A tryptophan on a short strand marks this site on a secreted protein from the rust fungus Puccinia. Around it lie a strand bearing tyrosine and proline, loops rich in small polar residues, and a helical leucine and lysine. The binder was a nanobody of 120 residues.

Target sequence: MQFLGISKGSLVVSMYLIVACTANTPYFECSTYPYCVTKDISVSPMKYNFLWATPTLATDTWTCNGALLHACCVHPTGFLNARKHKRPLILDSNQFYNTFQCTEV

Starting nanobody: QVQLQESGGGLVQPGGSLRLSCTASESNVRIFIAGWYRQISGKERELVARIKIRLGTTDYSDSVKGRFTITRDNTKNTVYLQMNSLKRGDTAVYYCNANVIQNGILEEIWGQGTQVTVSS

Predicted structure:
């Protein structure tokens, strides 16, 4: 869809398979501030509980333990420092999306 | 424990220049992203400049573009912020921030802060 001049059939299948694979893999790309998160949907607005992401051997590639959600934030949230001092970090949706400009990836 | 050693702040006249440095205290760490945030008195901490260490990709706040330059020296585990054409509005405490990998663990580290004062 985004590559011009390449065979439509081959590229489309390849791009679809890549997207499908990354949607269900334990790995994610984040060139800024990676985190693993869970959502607490039992409250409104929902809250994100932060956990650390584990680096891999590949550049800007991270993994989460288990079925945690993948987050990539434009700004550091302070979670890794809070973890160092044994404090949790929990953000509401406004903090997640607007203050730290995080996305689920 | 990994710490960030900050230097280069101080008092400077408007139009002057300063160069901040930020160095990881241990040689067995790999910085993958680093930069400066500043806190102007009475305001929240804001991004000034940052650099992704592997590729050298930089990002600047609009208020400093064209005046400040962030660079790296990977052999010294050091990043530098060259601040030119300083204005009174640049007066702040400047905090170095880095995410590092040490022994397979991601760590977030903040410096203690360096005062920059632009005054005649």
């Amino acid at each position: 869809m985004q590559f011009l001049g390449i065979s439509k059939g081959s590229l489309v299948v390849s791009m679809y398979l890549i997207v499908a694979c990354t949607a269900n893999t334990p790995y994610f790309e984040c060139s800024t501030y990676p985190y693993c998160v869970t959502k607490d949907i039992s409250v409104s607005p929902m809250k994100y509980n932060f956990l650390w992401a584990t680096p891999t051997l590949a550049t800007d590639t991270w993994t989460c333990n288990g079925a945690l959600l993948h987050a990539c934030c434009v700004h550091p949230t302070g979670f890794l420092n809070a973890r160092k001092h044994k404090r949790p970090l929990i953000l509401d949706s406004n903090q997640f999306y607007n203050t730290f400009q995080c996305t689920e990836v | 424990q990994v710490q960030l050693q900050e230097s280069g702040g101080g008092l400077v006249q408007p139009g002057g220049s300063l160069r901040l440095s930020c160095t990881a205290s241990e040689s067995n760490v790999r910085i993958f992203i680093a930069g400066w945030y500043r806190q102007i008195s009475g305001k929240e901490r804001e991004l000034v400049a940052r650099i992704k260490i592997r590729l050298g990709t930089t990002d600047y706040s609009d208020s400093v573009k064209g005046r400040f330059t962030i660079t790296r020296d990977n052999t010294k585990n050091t990043v530098y912020l060259q601040m030119n054409s300083l204005k009174r509005g640049d007066t702040a405490v400047y905090y170095c921030n880095a995410n590092v990998i040490q022994n397979g663990i991601l760590e977030e580290i903040w410096g203690q802060g360096t005062q920059v004062t632009v005054s005649s």

All structures and outcomes described here were computed, by predicting each complex and evaluating its interface, and none was measured. Each design was compared with its parent, the best design up to that point. Numbering runs sequentially along each chain; substituted residues belong to the nanobody, and the residues they contact belong to the target.

## Design 1: I105V

In CDR3, I105 only grazed target R83. The I105V variant was predicted to bind about as well as the parent, which was retained. Valine made no steady contact with the target, suggesting that the lost methyl group had contributed little.

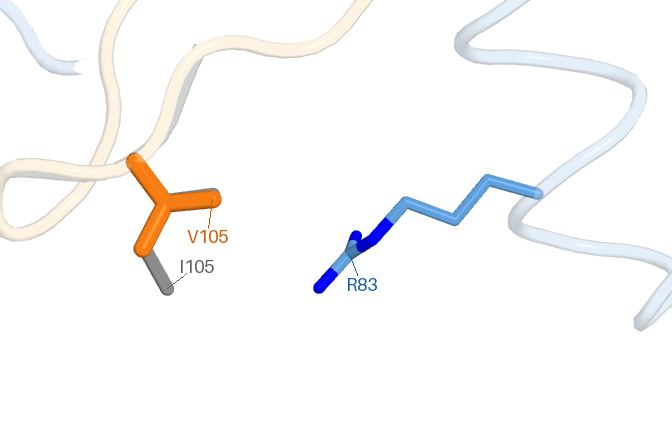
I105V near target R83, with the old side chain in gray, the new one in orange and the target in blue. In every panel, a dashed line is a polar contact in that particular model; the discussion ignores those that don't recur across predictions.

## Design 2: I33V, R54T, L106M

These substitutions spanned the CDRs: I33 lay against target T32 and Y33, R54 against T59, and L106 against P34, W62 and L80. Together they were predicted to be detrimental to binding. The variant could not be placed reliably on the target. Shorter side chains at 33 and 54 and a more flexible one at 106 might each have loosened the fit, but their effects could not be separated.

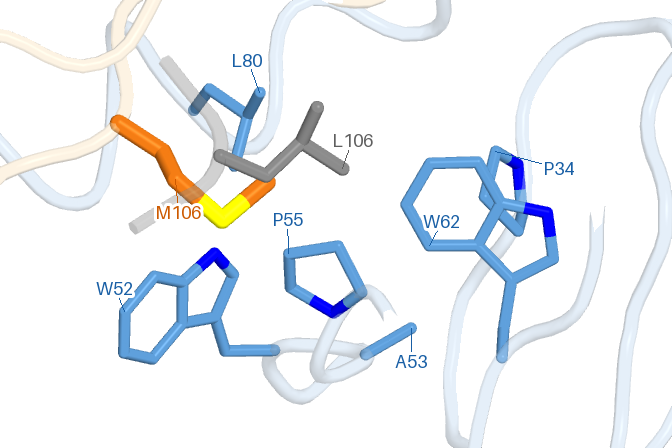
L106M among target P34, P55, W62 and L80.

## Design 3: E107P

E107, in CDR3, brushed target L80 and K84. With E107P, the nanobody likely ranked below the parent as a binder, and its position on the target became uncertain. Such light contacts hardly explain the loss. Proline restricts the backbone and lacks an amide hydrogen, so it may have distorted the loop carrying the neighboring nanobody residues L106 and E108.

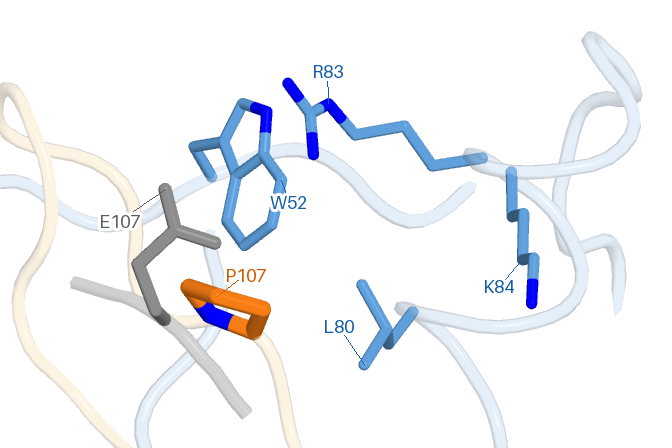
E107P beside target L80, R83 and K84.

## Design 4: R50T

R50, in CDR2, rested on target V74 and hydrogen-bonded to its backbone. In the R50T variant, the modelled association was weaker than in the parent, with no well-defined binding geometry. Threonine was probably too short to reach the backbone that arginine's guanidinium group had engaged.

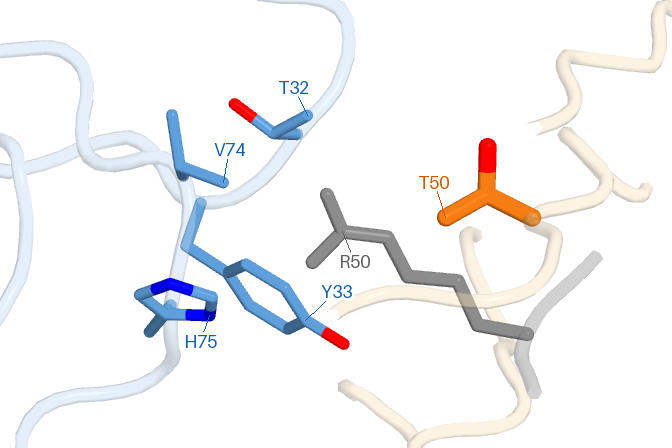
R50T facing target T32, Y33, V74 and H75.

## Design 5: L106I

L106 occupied a hydrophobic patch formed by target P34, W62 and L80. In terms of predicted binding, L106I was neither a gain nor a loss, and leucine stayed. Isoleucine kept W62 and L80 but exchanged P34 for target A53 and P55, while nanobody E108 lost contact with G78. The patch apparently accommodated either isomer.

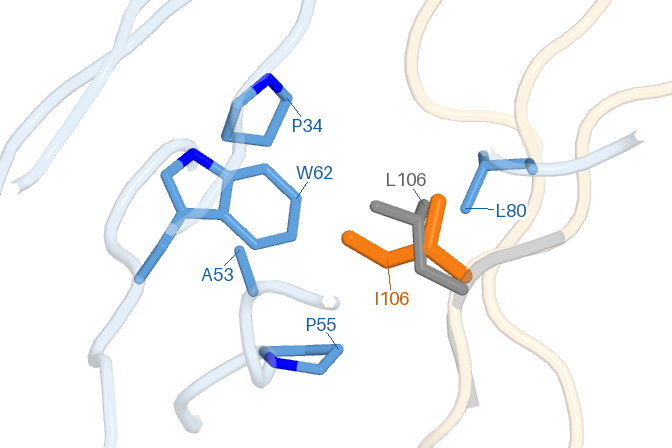
L106I among target P34, A53, P55, W62 and L80.

## Design 6: K52E

K52, in CDR2, lay against target S31 and formed a hydrogen bond with it. Predicted binding after K52E was weaker, and no dependable arrangement of the complex emerged. The substitution reversed the charge near target D60, so repulsion between carboxylates was a plausible cause.

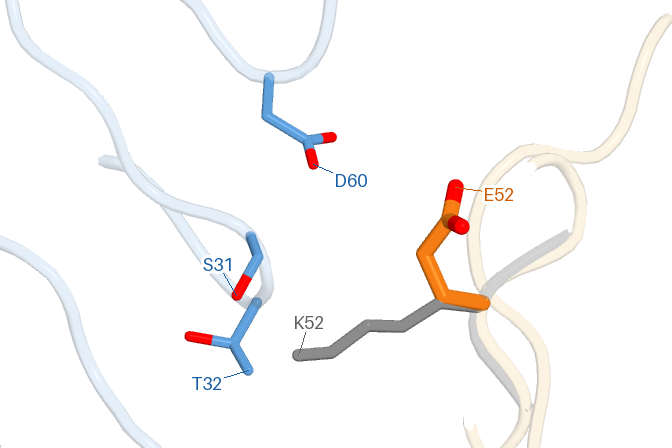
K52E near target S31, T32 and D60, with the variant laid onto the parent's pose.

## Design 7: N97S, I101A, L106I

Within CDR3, N97 lightly touched target Y33 and P76, I101 rested on target P55 and W62, and L106 met P34, W62 and L80. The variant carrying N97S, I101A and L106I was predicted to be a worse binder than the parent, and its placement was unresolved. Because L106I alone had been neutral, suspicion fell on the other substitutions. Alanine at 101 would have removed much of the hydrocarbon covering W62, although N97S could not be excluded.

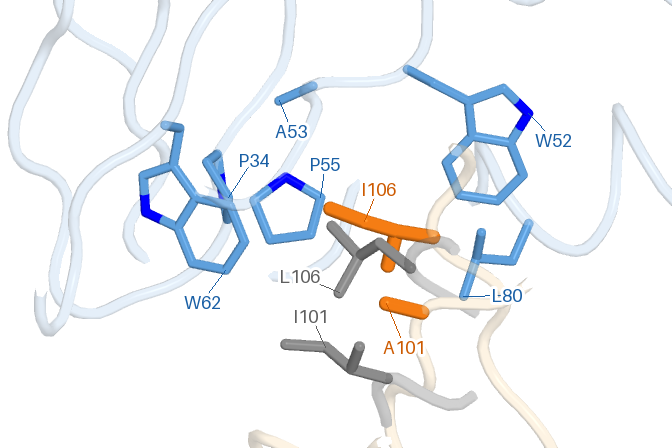
L106I and I101A around target P34, P55, W62 and L80.

## Design 8: R54G

R54, in CDR2, leaned on target T59. For binding, R54G was computed to be detrimental, leaving the nanobody without a clear docking position. Glycine removed the side chain and freed the backbone, either of which may have been costly in this version of the loop.

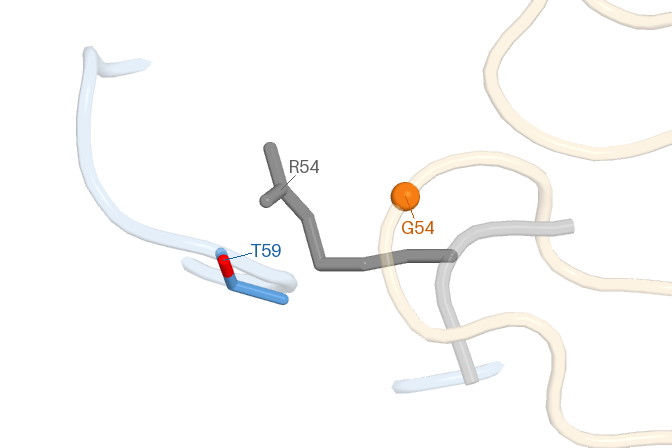
R54G next to target T59.

## Design 9: F32H

F32, in CDR1, sat against target W62. With F32H, the nanobody ranked far above the parent as a predicted binder, and this design became the new parent.

Histidine kept the W62 contact, added S31 and hydrogen-bonded to the backbone of target T32. Elsewhere, nanobody E108 lost G78 but gained a backbone hydrogen bond to K84. The imidazole probably suited this boundary between an aromatic residue and a polar loop, offering both a flat face and hydrogen-bonding nitrogens.

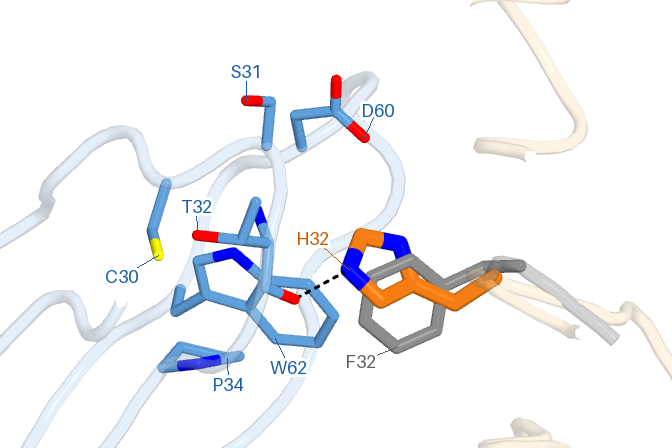
F32H among target S31, T32, D60 and W62.

## Design 10: N99F

N99, in CDR3, contacted target Y33. In the N99F variant, the modelled association was stronger than in the parent, and the substitution was carried forward alongside F32H. Phenylalanine retained Y33 and extended to P34, Y35, P76 and L80. Its ring likely filled a largely nonpolar recess that the small, polar asparagine had left open.

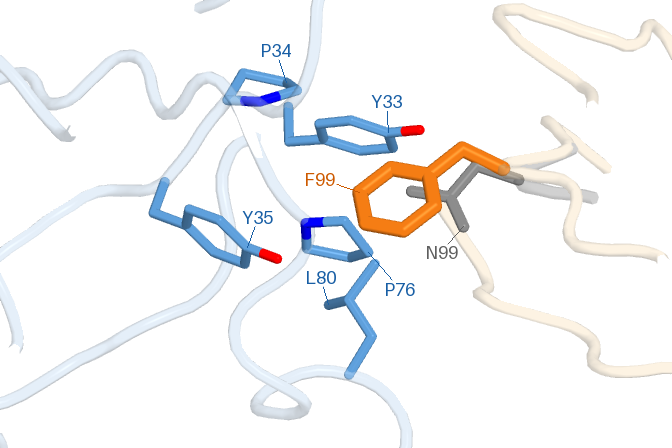
N99F among target Y33, P34, Y35, P76 and L80.

## Design 11: I33L, R50A, E108M

I33 lay on target T32 and Y33, R50 bonded to the V74 backbone, and E108 met L80 while making a backbone hydrogen bond to K84. In terms of predicted binding, the combined substitutions were a large step backward, and the complex had no trustworthy geometry. Shortening R50 had already been unfavorable in design 4, making R50A a likely contributor, though it was not isolated here.

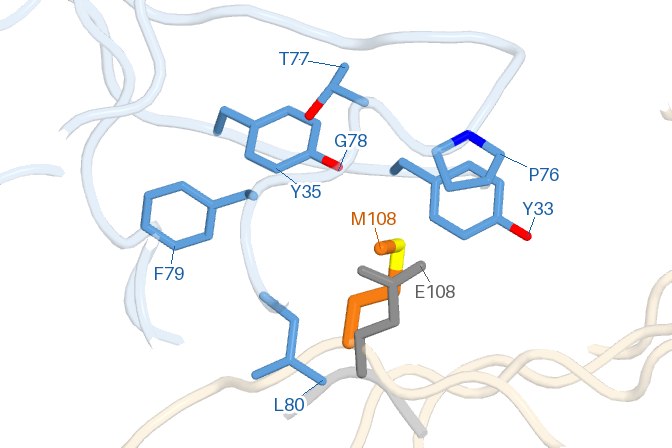
E108M near target P76, G78, F79 and L80.

## Design 12: I101V

I101 covered part of target P55 and W62. Predicted binding after I101V was about the same, so the parent kept isoleucine. Valine preserved both contacts, and nanobody H32 gained one with D60. A slightly smaller branched side chain seemed sufficient for this surface.

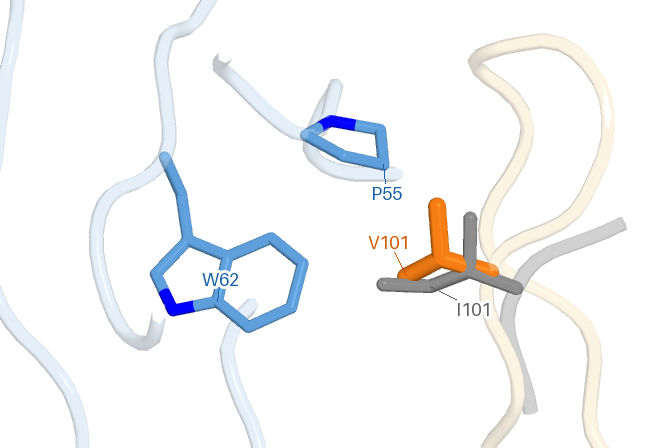
I101V against target P55 and W62.

## Design 13: F99I

F99 spanned target Y33, P34, Y35, P76 and L80. The F99I variant was predicted to be a far worse binder than the parent. Isoleucine reached only Y33, and the backbone hydrogen bond between nanobody E108 and K84 disappeared. Hydrophobicity alone was apparently not enough: the recess seemed to require the reach and flat shape of a ring.

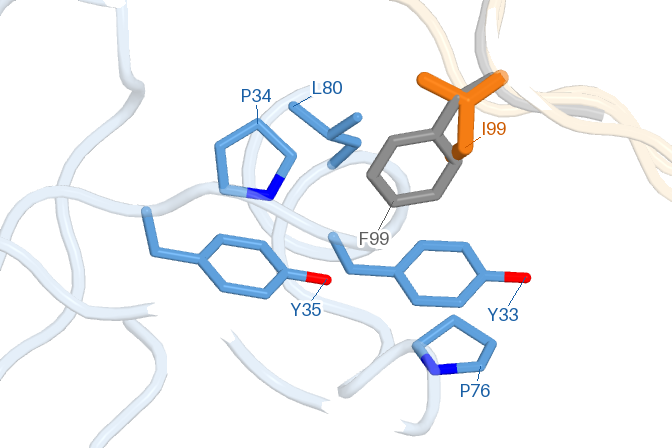
F99I facing target Y33, P34, Y35, P76 and L80.

## Design 14: K52F, R54G, L55P

In CDR2, K52 hydrogen-bonded to target S31, R54 leaned on T59, and L55 skimmed D60. For binding, the combination of K52F, R54G and L55P was predicted to be beneficial, and it became the parent.

Nanobody F52 settled against T32, the new proline met S31, and G54 only grazed T59 and D60. Nanobody R30 gained a hydrogen bond to the T56 backbone and R50 gained one to Y33, while F99 lost Y35 and E108 lost its bond to K84. No single substitution could take the credit. Since R54G alone had been unfavorable, its effect apparently depended on its neighbors; glycine beside proline may have allowed a differently shaped turn.

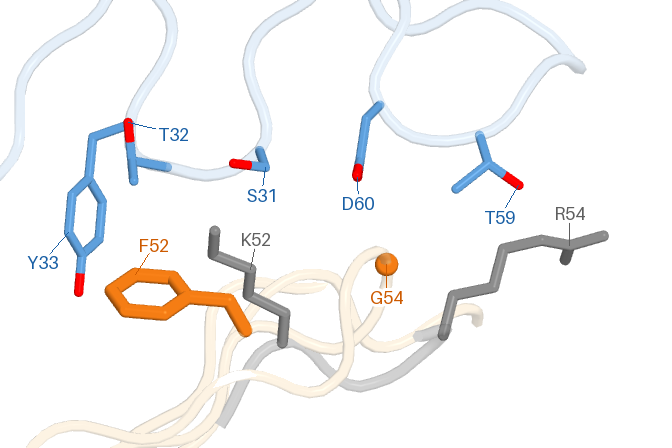
K52F and R54G near target S31, T32, T59 and D60.

## Design 15: P55M

The nanobody's P55 rested on target S31. With P55M, the design likely ranked alongside the parent as a binder, and proline was retained. Methionine made only glancing contact with S31 and D60. This tolerance suggested that proline's rigidity was not essential to the remodelled loop.

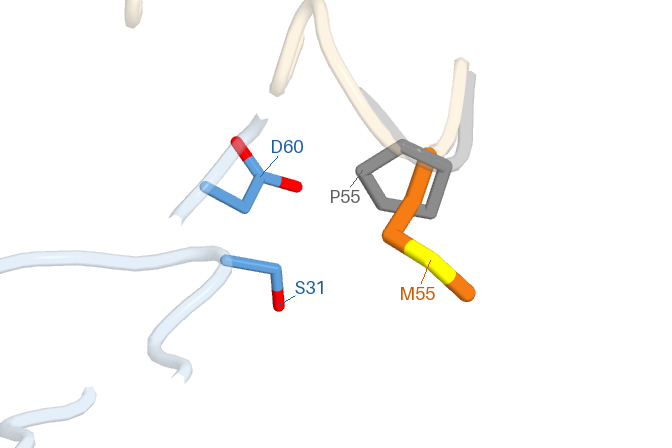
P55M beside target S31 and D60.

## Design 16: H32W, F99Y, E108R

In the parent, H32 touched target S31 and W62 and hydrogen-bonded to D60 and the T32 backbone; F99 met Y33 and L80, and E108 met L80. In the variant with all three substitutions, the modelled association was far weaker, with no settled orientation. Tryptophan may have crowded the polar loop, tyrosine may have buried an unpaired hydroxyl, or arginine may have been repelled by target K84. The design could not distinguish these possibilities.

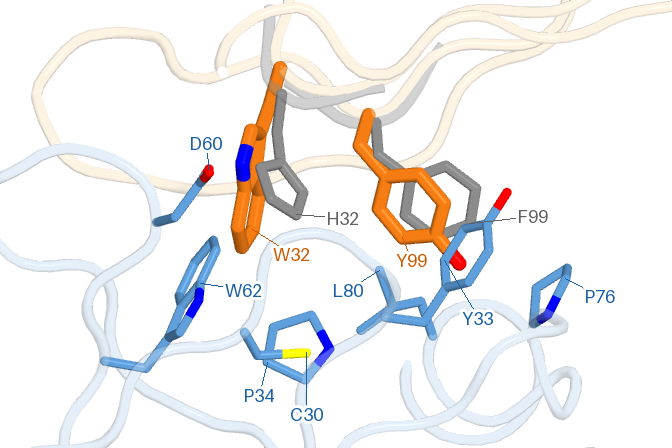
H32W and F99Y near target Y33, D60, W62 and L80, with the variant laid onto the parent's pose.

## Design 17: R30G, I33P, R50K

R30, in CDR1, hydrogen-bonded to the target T56 backbone, I33 lay on T32 and Y33, and R50 bonded to Y33, H75 and the V74 backbone. In terms of predicted binding, these substitutions together were a major setback, and the nanobody could not be positioned with confidence. Glycine offered no side-chain donor, proline may have strained CDR1, and lysine probably could not reproduce arginine's spread of hydrogen bonds. Any of these could have contributed.

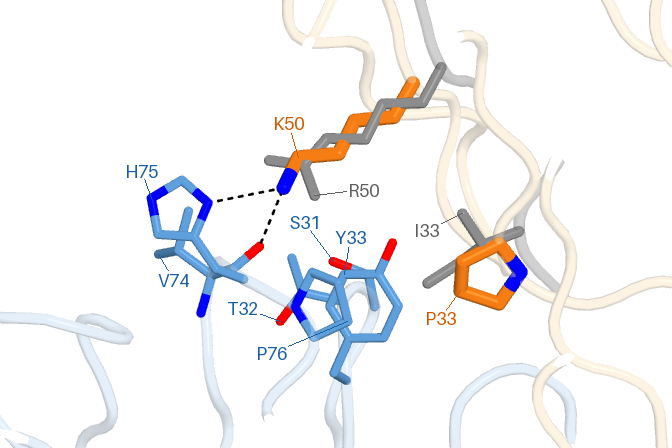
R50K and I33P near target T32, Y33, V74 and H75.

## Design 18: H32L, F99I, I105V

H32 joined target S31, T32, D60 and W62, F99 lay against Y33 and L80, and I105 brushed target P55. Predicted binding after H32L, F99I and I105V was far weaker, and the docking was unreliable. In earlier parents, I105V alone had been neutral and F99I strongly unfavorable, so F99I might have sufficed to explain the result. Leucine would also have been unable to make histidine's hydrogen bonds.

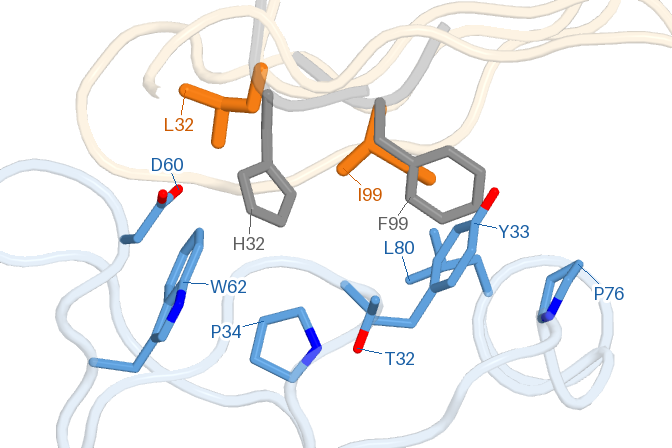
H32L and F99I among target T32, Y33, D60, W62 and L80.

## What the target favored

Design 14 was the best overall. It carried F32H, K52F, R54G, L55P and N99F, had a confidently modelled interface, and was predicted to bind far better than the starting nanobody.

Final nanobody: QVQLQESGGGLVQPGGSLRLSCTASESNVRIHIAGWYRQISGKERELVARIFIGPGTTDYSDSVKGRFTITRDNTKNTVYLQMNSLKRGDTAVYYCNAFVIQNGILEEIWGQGTQVTVSS

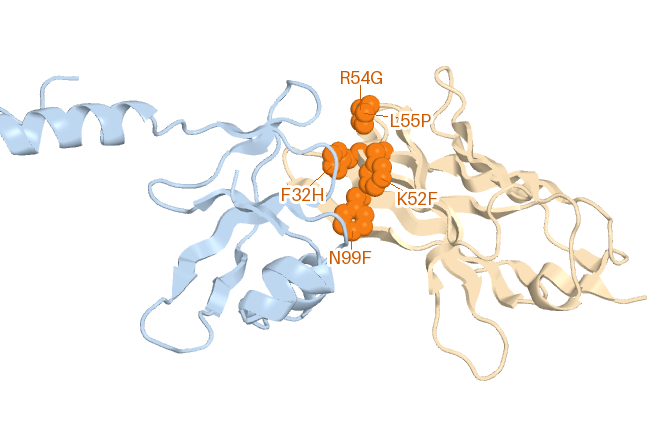
The final complex, with the target in pale blue, the nanobody in pale orange and the side chains that differ from the start as orange spheres.

The predictions favored a hydrophobic center bordered by hydrogen bonds. Nanobody position 32 did best with histidine, which could lie against target W62 while bonding to D60 and the T32 backbone. Position 99 favored phenylalanine against target Y33 and L80. Branched aliphatic residues suited the surface around W62, with isoleucine or valine at 101 and leucine or isoleucine at 106.

At the border, the models favored the long reach of arginine at 50, directed toward target Y33, V74 and H75. Nanobody R30, I33 and E108 also contacted the target, although none was tested alone. F52, G54 and P55 in CDR2 were favored as a set, with methionine tolerated at 55, while position 105 appeared to matter little.

The predictions argued against shortening R50, placing an acid at 52, putting proline at 107, introducing glycine at 54 without the neighboring changes, and exchanging the ring at 99 for a branched aliphatic side chain.